Client: The target is a Peptidase S74 domain-containing protein from Chromobacterium.

Target sequence: MSDIRLKTNIHRIDNALGKVKQLGGYTYNRLDMDCRQTGLIAQEVLGVLPEAVIETADDDKTLSVAYGNMAGLFVEAIKELSAQIDFLSHRVIELEGRKP

Starting minibinder: DDEEEEEEESAKFIAFMFEIAYAQDILEKLLKKGDLKAAKELLRAIFMEFNKLIEQIIEAFGIDEDELFDEGEKKENKKDFEKFLKEARKEKH

Backbone model:
């Protein structure tokens, strides 16, 4: 549901790159499978973007990640990366260039 | 299964962003040292990797490139490093 008319209390995600930096990309073995996998840890996602975490109604209250809800975090993190690249590019230009 | 594939893909994007951010930290240190030659080489690598990340994110999430970037430096500037630096000079006045 992407229509703005369906949303209230809208806030831009701040410090998105900082939040991404608190997440790990892992390789692991699942306890119920005999193979290697890669992924995230839902408890880490909960710490930075609780809106992307789903608690299942099982005995252990297992956490999972609604990965479609990660898109906003990634979009804002990419914008922050781009701004940093622009900033560093200008510093290179200043050091490379002649200052009259 | 589809959920596992989406989890794996998200983990790859996070790792990719972390790699770029780490490289940016190194670049900042090189600039503080005044090692301009190494800094320019690393900046080129960062720019190339960032463009790869953008292409993969657009494909994976169906995000329009216009949604990621508001300014007029979208597609053209992200493809050619030397052209990107030239446009960055002009935009910063």
């Amino acid at each position: 549901m992407s229509d703005i008319r369906l949303k209230t209390n809208i806030h831009r995600i701040d410090n998105a790159l900082g939040k991404v930096k608190q997440l790990g990309g892992y390789t692991y073995n699942r306890l119920d499978m005999d193979c290697r996998q890669t992924g995230l840890i839902a408890q880490e996602v909960l710490g930075v973007l609780p809106e992307a975490v789903i608690e299942t109604a099982d005995d252990d209250k297992t956490l999972s990640v609604a990965y479609g809800n990660m898109a906003g975090l990634f979009v804002e993190a990419i914008k922050e990366l781009s701004a940093q690249i622009d900033f560093l590019s200008h510093r290179v230009i200043e050091l490379e260039g002649r200052k009259p | 299964d589809d959920e596992e594939e989406e989890e794996e893909e998200s983990a790859k994007f996070i790792a990719f962003m972390f790699e770029i951010a780490y490289a940016q930290d190194i670049l900042e240190k090189l600039l503080k040292k005044g090692d301009l030659k190494a800094a320019k080489e690393l900046l080129r690598a960062i720019f190339m990797e960032f463009n790869k990340l953008i292409e993969q994110i657009i494909e994976a999430f169906g995000i329009d490139e216009d949604e990621l970037f508001d300014e007029g430096e979208k597609k053209e500037n992200k493809k050619d490093f030397e052209k990107f630096l030239k446009e960055a000079r002009k935009e910063k006045h």

Consultant: Every structure and effect discussed here is computed by prediction, not measured.

Client: Classify the binder's M17I plus I54T variant as affinity-enhancing, affinity-reducing or neutral.

Consultant: Affinity-enhancing, as predicted. In the binder's first helix, I17 keeps methionine's contacts with target V20, F74 and L81 but loses I78. In the second helix, the smaller T54 now only grazes target I78. These losses don't explain the gain, and neither substitution can be credited alone. Both enter the running best.

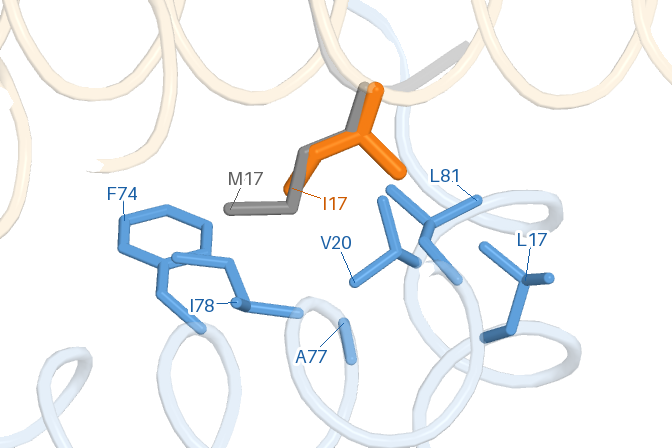
M17I near target V20, F74 and L81, with old side chains gray, new ones orange and target residues blue. Here and below, any dashes link polar atoms that lie close in one sampled model; the text goes by what most predictions agree on, which may be fewer bonds.

Client: Do F13I and F69Y make the binder stick better?

Consultant: No, predicted binding stays roughly where it was. First-helix position 13 meets target F74 with either side chain, so a ring seems unnecessary. Loop position 69 merely brushes target K79 instead of S82. Neither is kept.

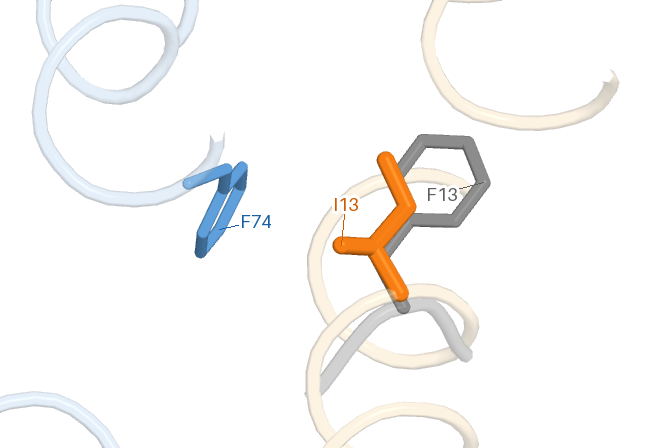
F13I beside target F74.

Client: Predict the consequence of L27W with L43W.

Consultant: Probably much weaker engagement, so both are dropped. First-helix W27 extends beyond target L88 to R91 and V92. Second-helix W43 trades target V92 for I85 and L88, while binder I17 loses target F74 and L81. Two bulky rings may disturb the fit farther along.

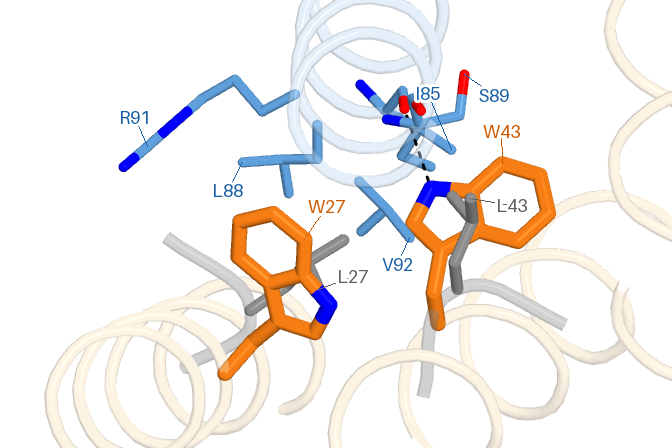
L27W and L43W near target I85, L88 and V92.

Client: How does predicted affinity change with A11V and L27I?

Consultant: It holds steady, and the running best stands. First-helix V11 adds target G25 to alanine's contact with G39, and I27 meets target L88 just as leucine does. These modest hydrophobic changes appear tolerated.

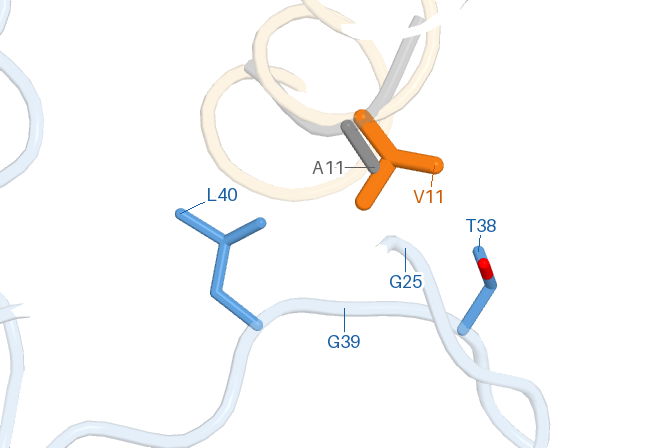
A11V near target G25 and G39.

Client: Is binding better after E7M and Q24A?

Consultant: No, it's predicted to be worse, so neither stays. Both lie in the first helix. M7 still touches target Y67 but loses glutamate's hydrogen bonds to Y28, Y67 and the L40 backbone. A24 gives up a hydrogen bond to the target's L81 backbone and most contact with Q84 and L88. Either loss could contribute.

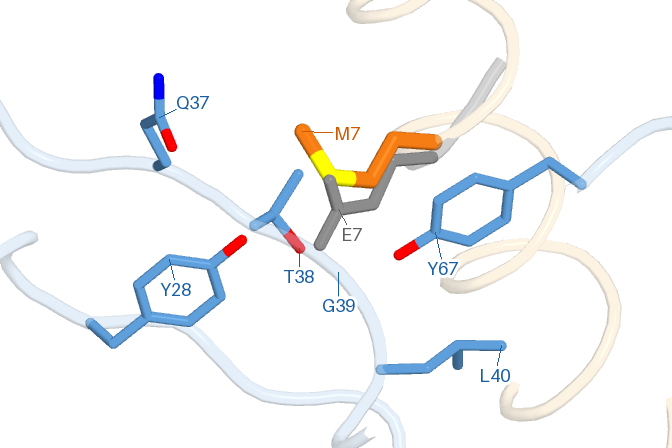
E7M near target Y28, L40 and Y67.

Client: How would you classify E4D, L31F, F50M and I57F together?

Consultant: Strongly affinity-reducing in the prediction; all are discarded. In the first helix, D4 gains a salt bridge to target R30, and F31 trades target R91 for L88. In the second, M50 retains phenylalanine's partners, and F57 adds target V75 to F74 and I78. The new rings may crowd the interface, but no culprit is isolated.

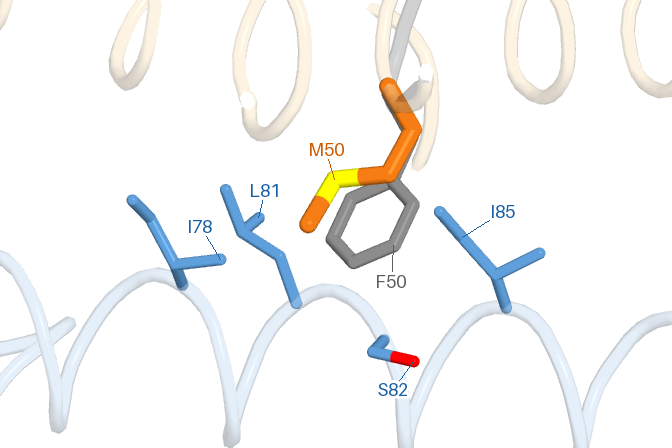
F50M among target I78, L81, S82 and I85.

Client: Do S10N, I20W, F61Q and A88V improve binding?

Consultant: No, predicted binding is far worse, and none is retained. N10 keeps serine's contacts with target Y67 and F74. W20 spreads from target L81 to Q84, I85 and L88, while V88 loses a marginal contact. Second-helix Q61 swaps packing against target A71 and F74 for a hydrogen bond to the Y67 backbone. Lost hydrophobic cover or tryptophan's bulk could be responsible.

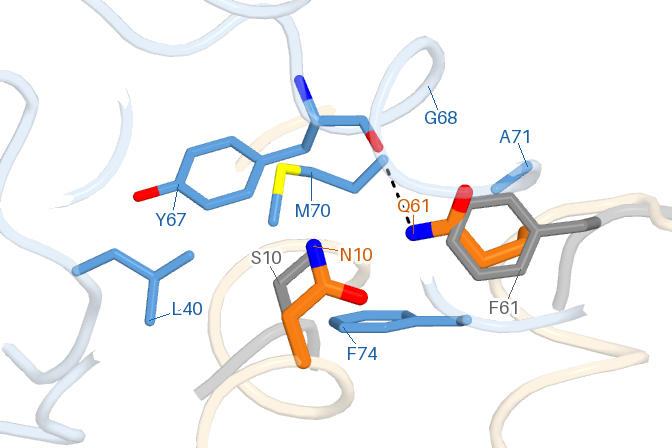
F61Q and S10N near target Y67, A71 and F74.

Client: What should E91T do to engagement?

Consultant: Probably nothing. Near the end of the binder's third helix, threonine turns a glancing contact with target H90 into a hydrogen bond. Such a peripheral bond may be worth little against competing water. It isn't kept.

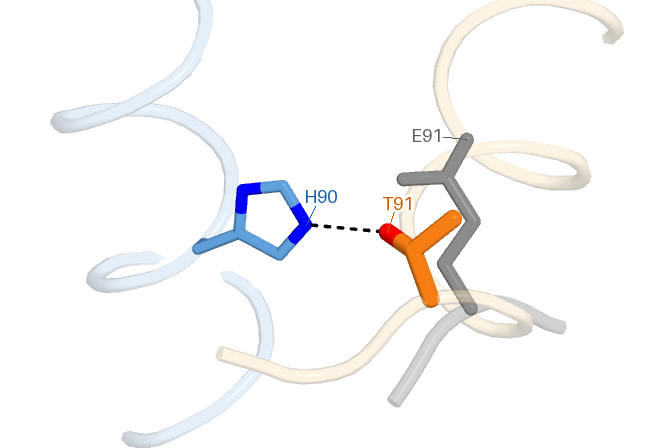
E91T beside target H90.

Client: Describe the change in predicted affinity from R89V.

Consultant: It stays level. This third-helix arginine rests against target I93 and forms a salt bridge with E96, whereas valine makes no lasting contact. That bridge appears dispensable, though the running best retains R89.

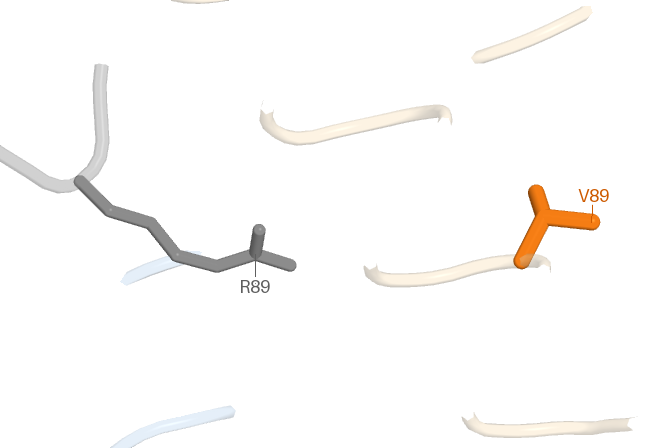
R89V with the old binder overlaid on the new pose, and no target residue near enough to draw.

Client: Is binding better after I63V?

Consultant: Not better; it's predicted to be unchanged. This loop residue still reaches target V75 with one carbon fewer. I63 stays.

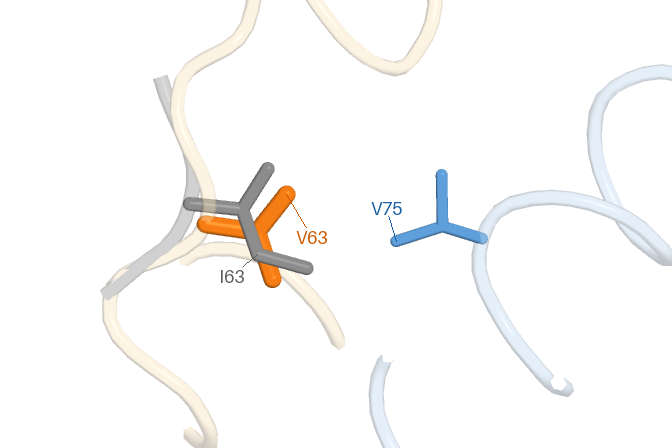
I63V beside target V75.

Client: Classify I57E with E67R.

Consultant: Predicted to be strongly affinity-reducing, so both are dropped. Second-helix I57 lies against target F74 and I78, while E57 has no stable contact. Loop position 67 loses only a faint touch on target K79. A charge facing that hydrophobic patch is the likelier cause, though it isn't tested alone.

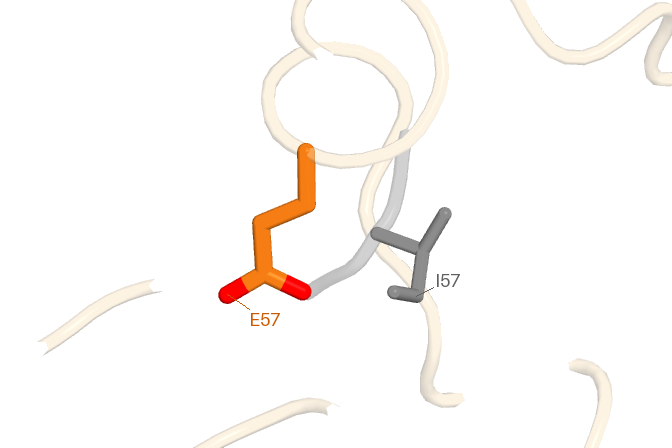
I57E with the old binder overlaid on the new pose, and no target residue near enough to draw.

Client: Does F50I make it stick better?

Consultant: No, modelled binding is about the same. Isoleucine keeps target L81 and I85 but loses I78 and S82, while binder Q24 and L43 pick up target I85, perhaps compensating. F50 remains.

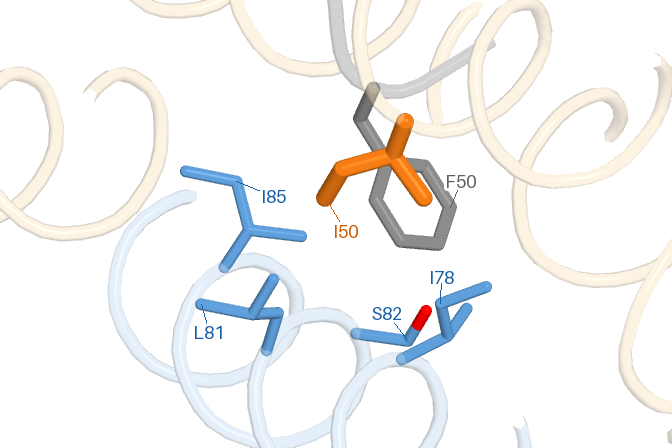
F50I near target L81 and I85.

Client: Predict the consequence of S10M with Q24M.

Consultant: Probably no change in engagement, and neither is adopted. M10 adds target L40 to Y67 and F74. M24 loses the backbone hydrogen bond but lies along target L81, Q84, I85 and L88, suggesting that packing can replace it.

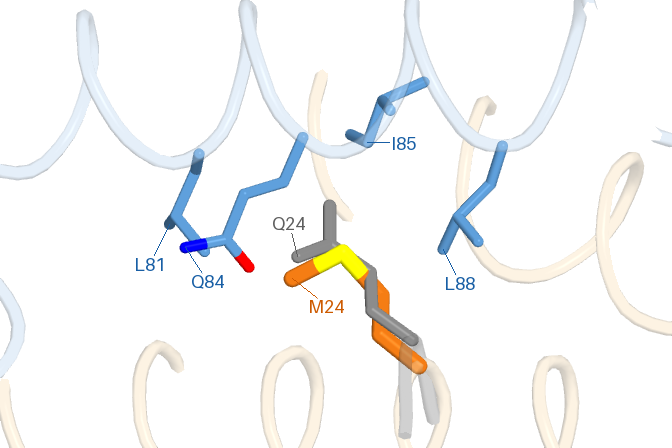
Q24M among target L81, Q84, I85 and L88.

Client: What happens to predicted affinity with F84Y and R89M?

Consultant: It holds steady, so the running best is unchanged. Y84 shifts from target I85 and S89 to V92 and I93, and M89 loses arginine's contacts, including the salt bridge. The third helix again seems forgiving.

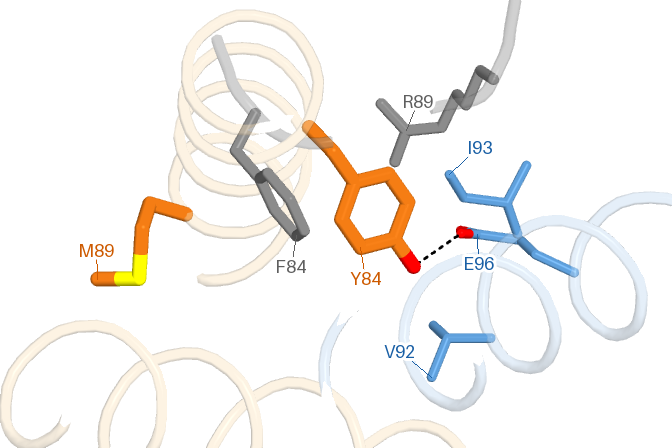
F84Y and R89M near target V92, I93 and E96, with the old binder overlaid on the new pose.

Client: Is binding better after L36A, F50W, I63P and E91K?

Consultant: No, it's predicted to be far worse, and all are discarded. A36 keeps target L95 but loses E96, W50 retains phenylalanine's partners, P63 leaves target V75, and K91 no longer grazes target H90. Binder I57 and F61 also lose target F74 and A71, respectively. The larger ring or rigid proline may displace the second helix.

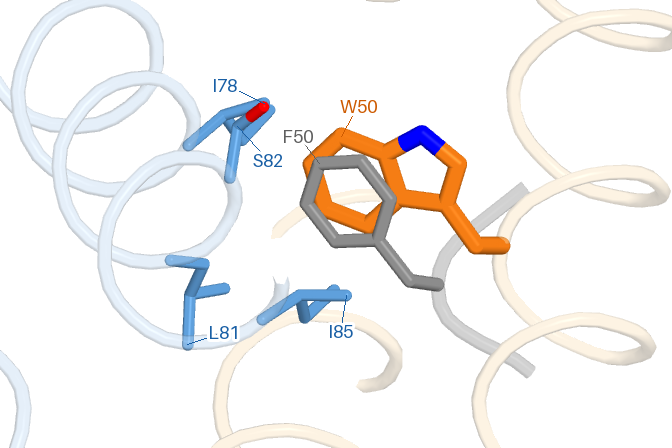
F50W among target I78, L81, S82 and I85.

Client: How would you classify A15N?

Consultant: Affinity-enhancing, by prediction, and it joins the running best. First-helix A15 has no lasting target contact, whereas asparagine just reaches target G25, and binder S10 gains target L40. A polar group may suit the glycine's accessible backbone, though so faint a contact explains little.

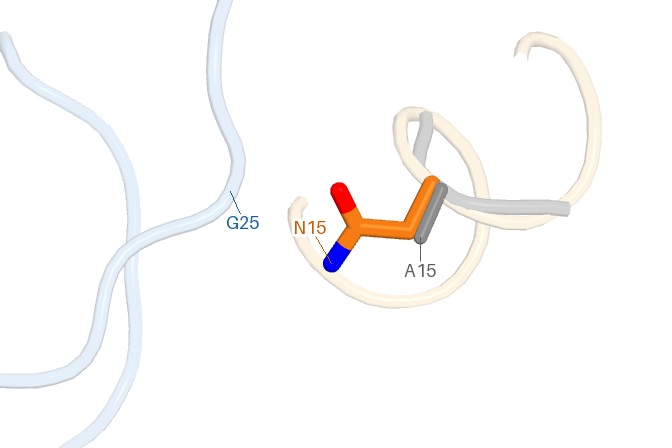
A15N beside target G25.

Client: Do E7Q, S10N, I14V and F81L make it stick better?

Consultant: Yes, predicted binding improves, and all are kept. Q7 loses glutamate's hydrogen bonds, so those are apparently not essential. N10 trades target F74 for M70, keeping L40 and Y67. The smaller V14 adds target L40 to V20, L23, G24 and F74. Third-helix L81 newly brushes target I85 and S89. The first helix may seat better, but no single substitution earns the credit; S10N also appears in a much poorer combination.

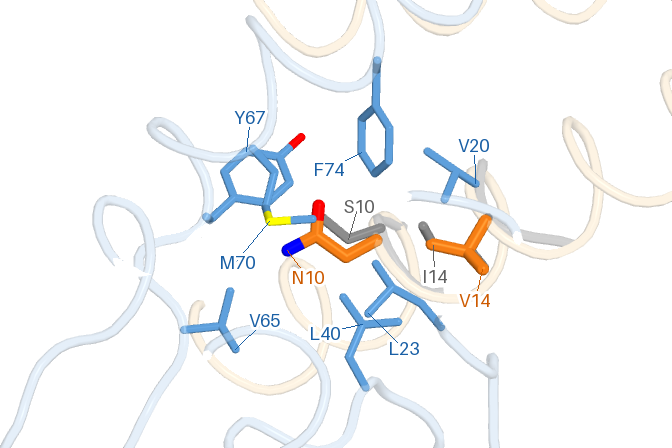
I14V and S10N near target V20, L23, L40, M70 and F74.

Client: Which design is best overall?

Consultant: This last one, carrying E7Q, S10N, I14V, A15N, M17I, I54T and F81L. It is predicted to bind far better than the start, with a confidently modelled interface.

Final sequence: DDEEEEQEENAKFVNFIFEIAYAQDILEKLLKKGDLKAAKELLRAIFMEFNKLTEQIIEAFGIDEDELFDEGEKKENKKDLEKFLKEARKEKH

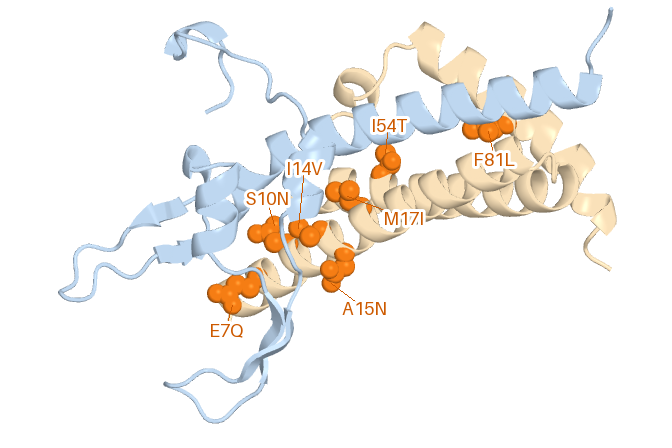
The final complex, with the target pale blue, the binder pale orange and changed side chains as orange spheres.

Client: What does this target want from a binder?

Consultant: The predictions favor hydrophobic cover from the binder's first two helices. Compact V14 and I17 face target V20 and F74, while I57 and F61 meet F74 from the second helix. Binder I20, L27, L31, L43 and F50 continue that cover across target L81, I85, L88 and V92. Position 50 accepts phenylalanine or isoleucine, and 24 glutamine or methionine.

At the edge, the predictions favor asparagine at binder 15, which finally hydrogen-bonds to the target's G25 backbone. Binder E28 and K40 pair with target R91 and E96, though their value is untested, and third-helix polar contacts seem to matter little.

They caution against tryptophan at 20, 27, 43 or 50, a charge or ring at 57, a polar residue at 61 and proline at 63. Each of those appears only alongside other substitutions, so the blame is inferred.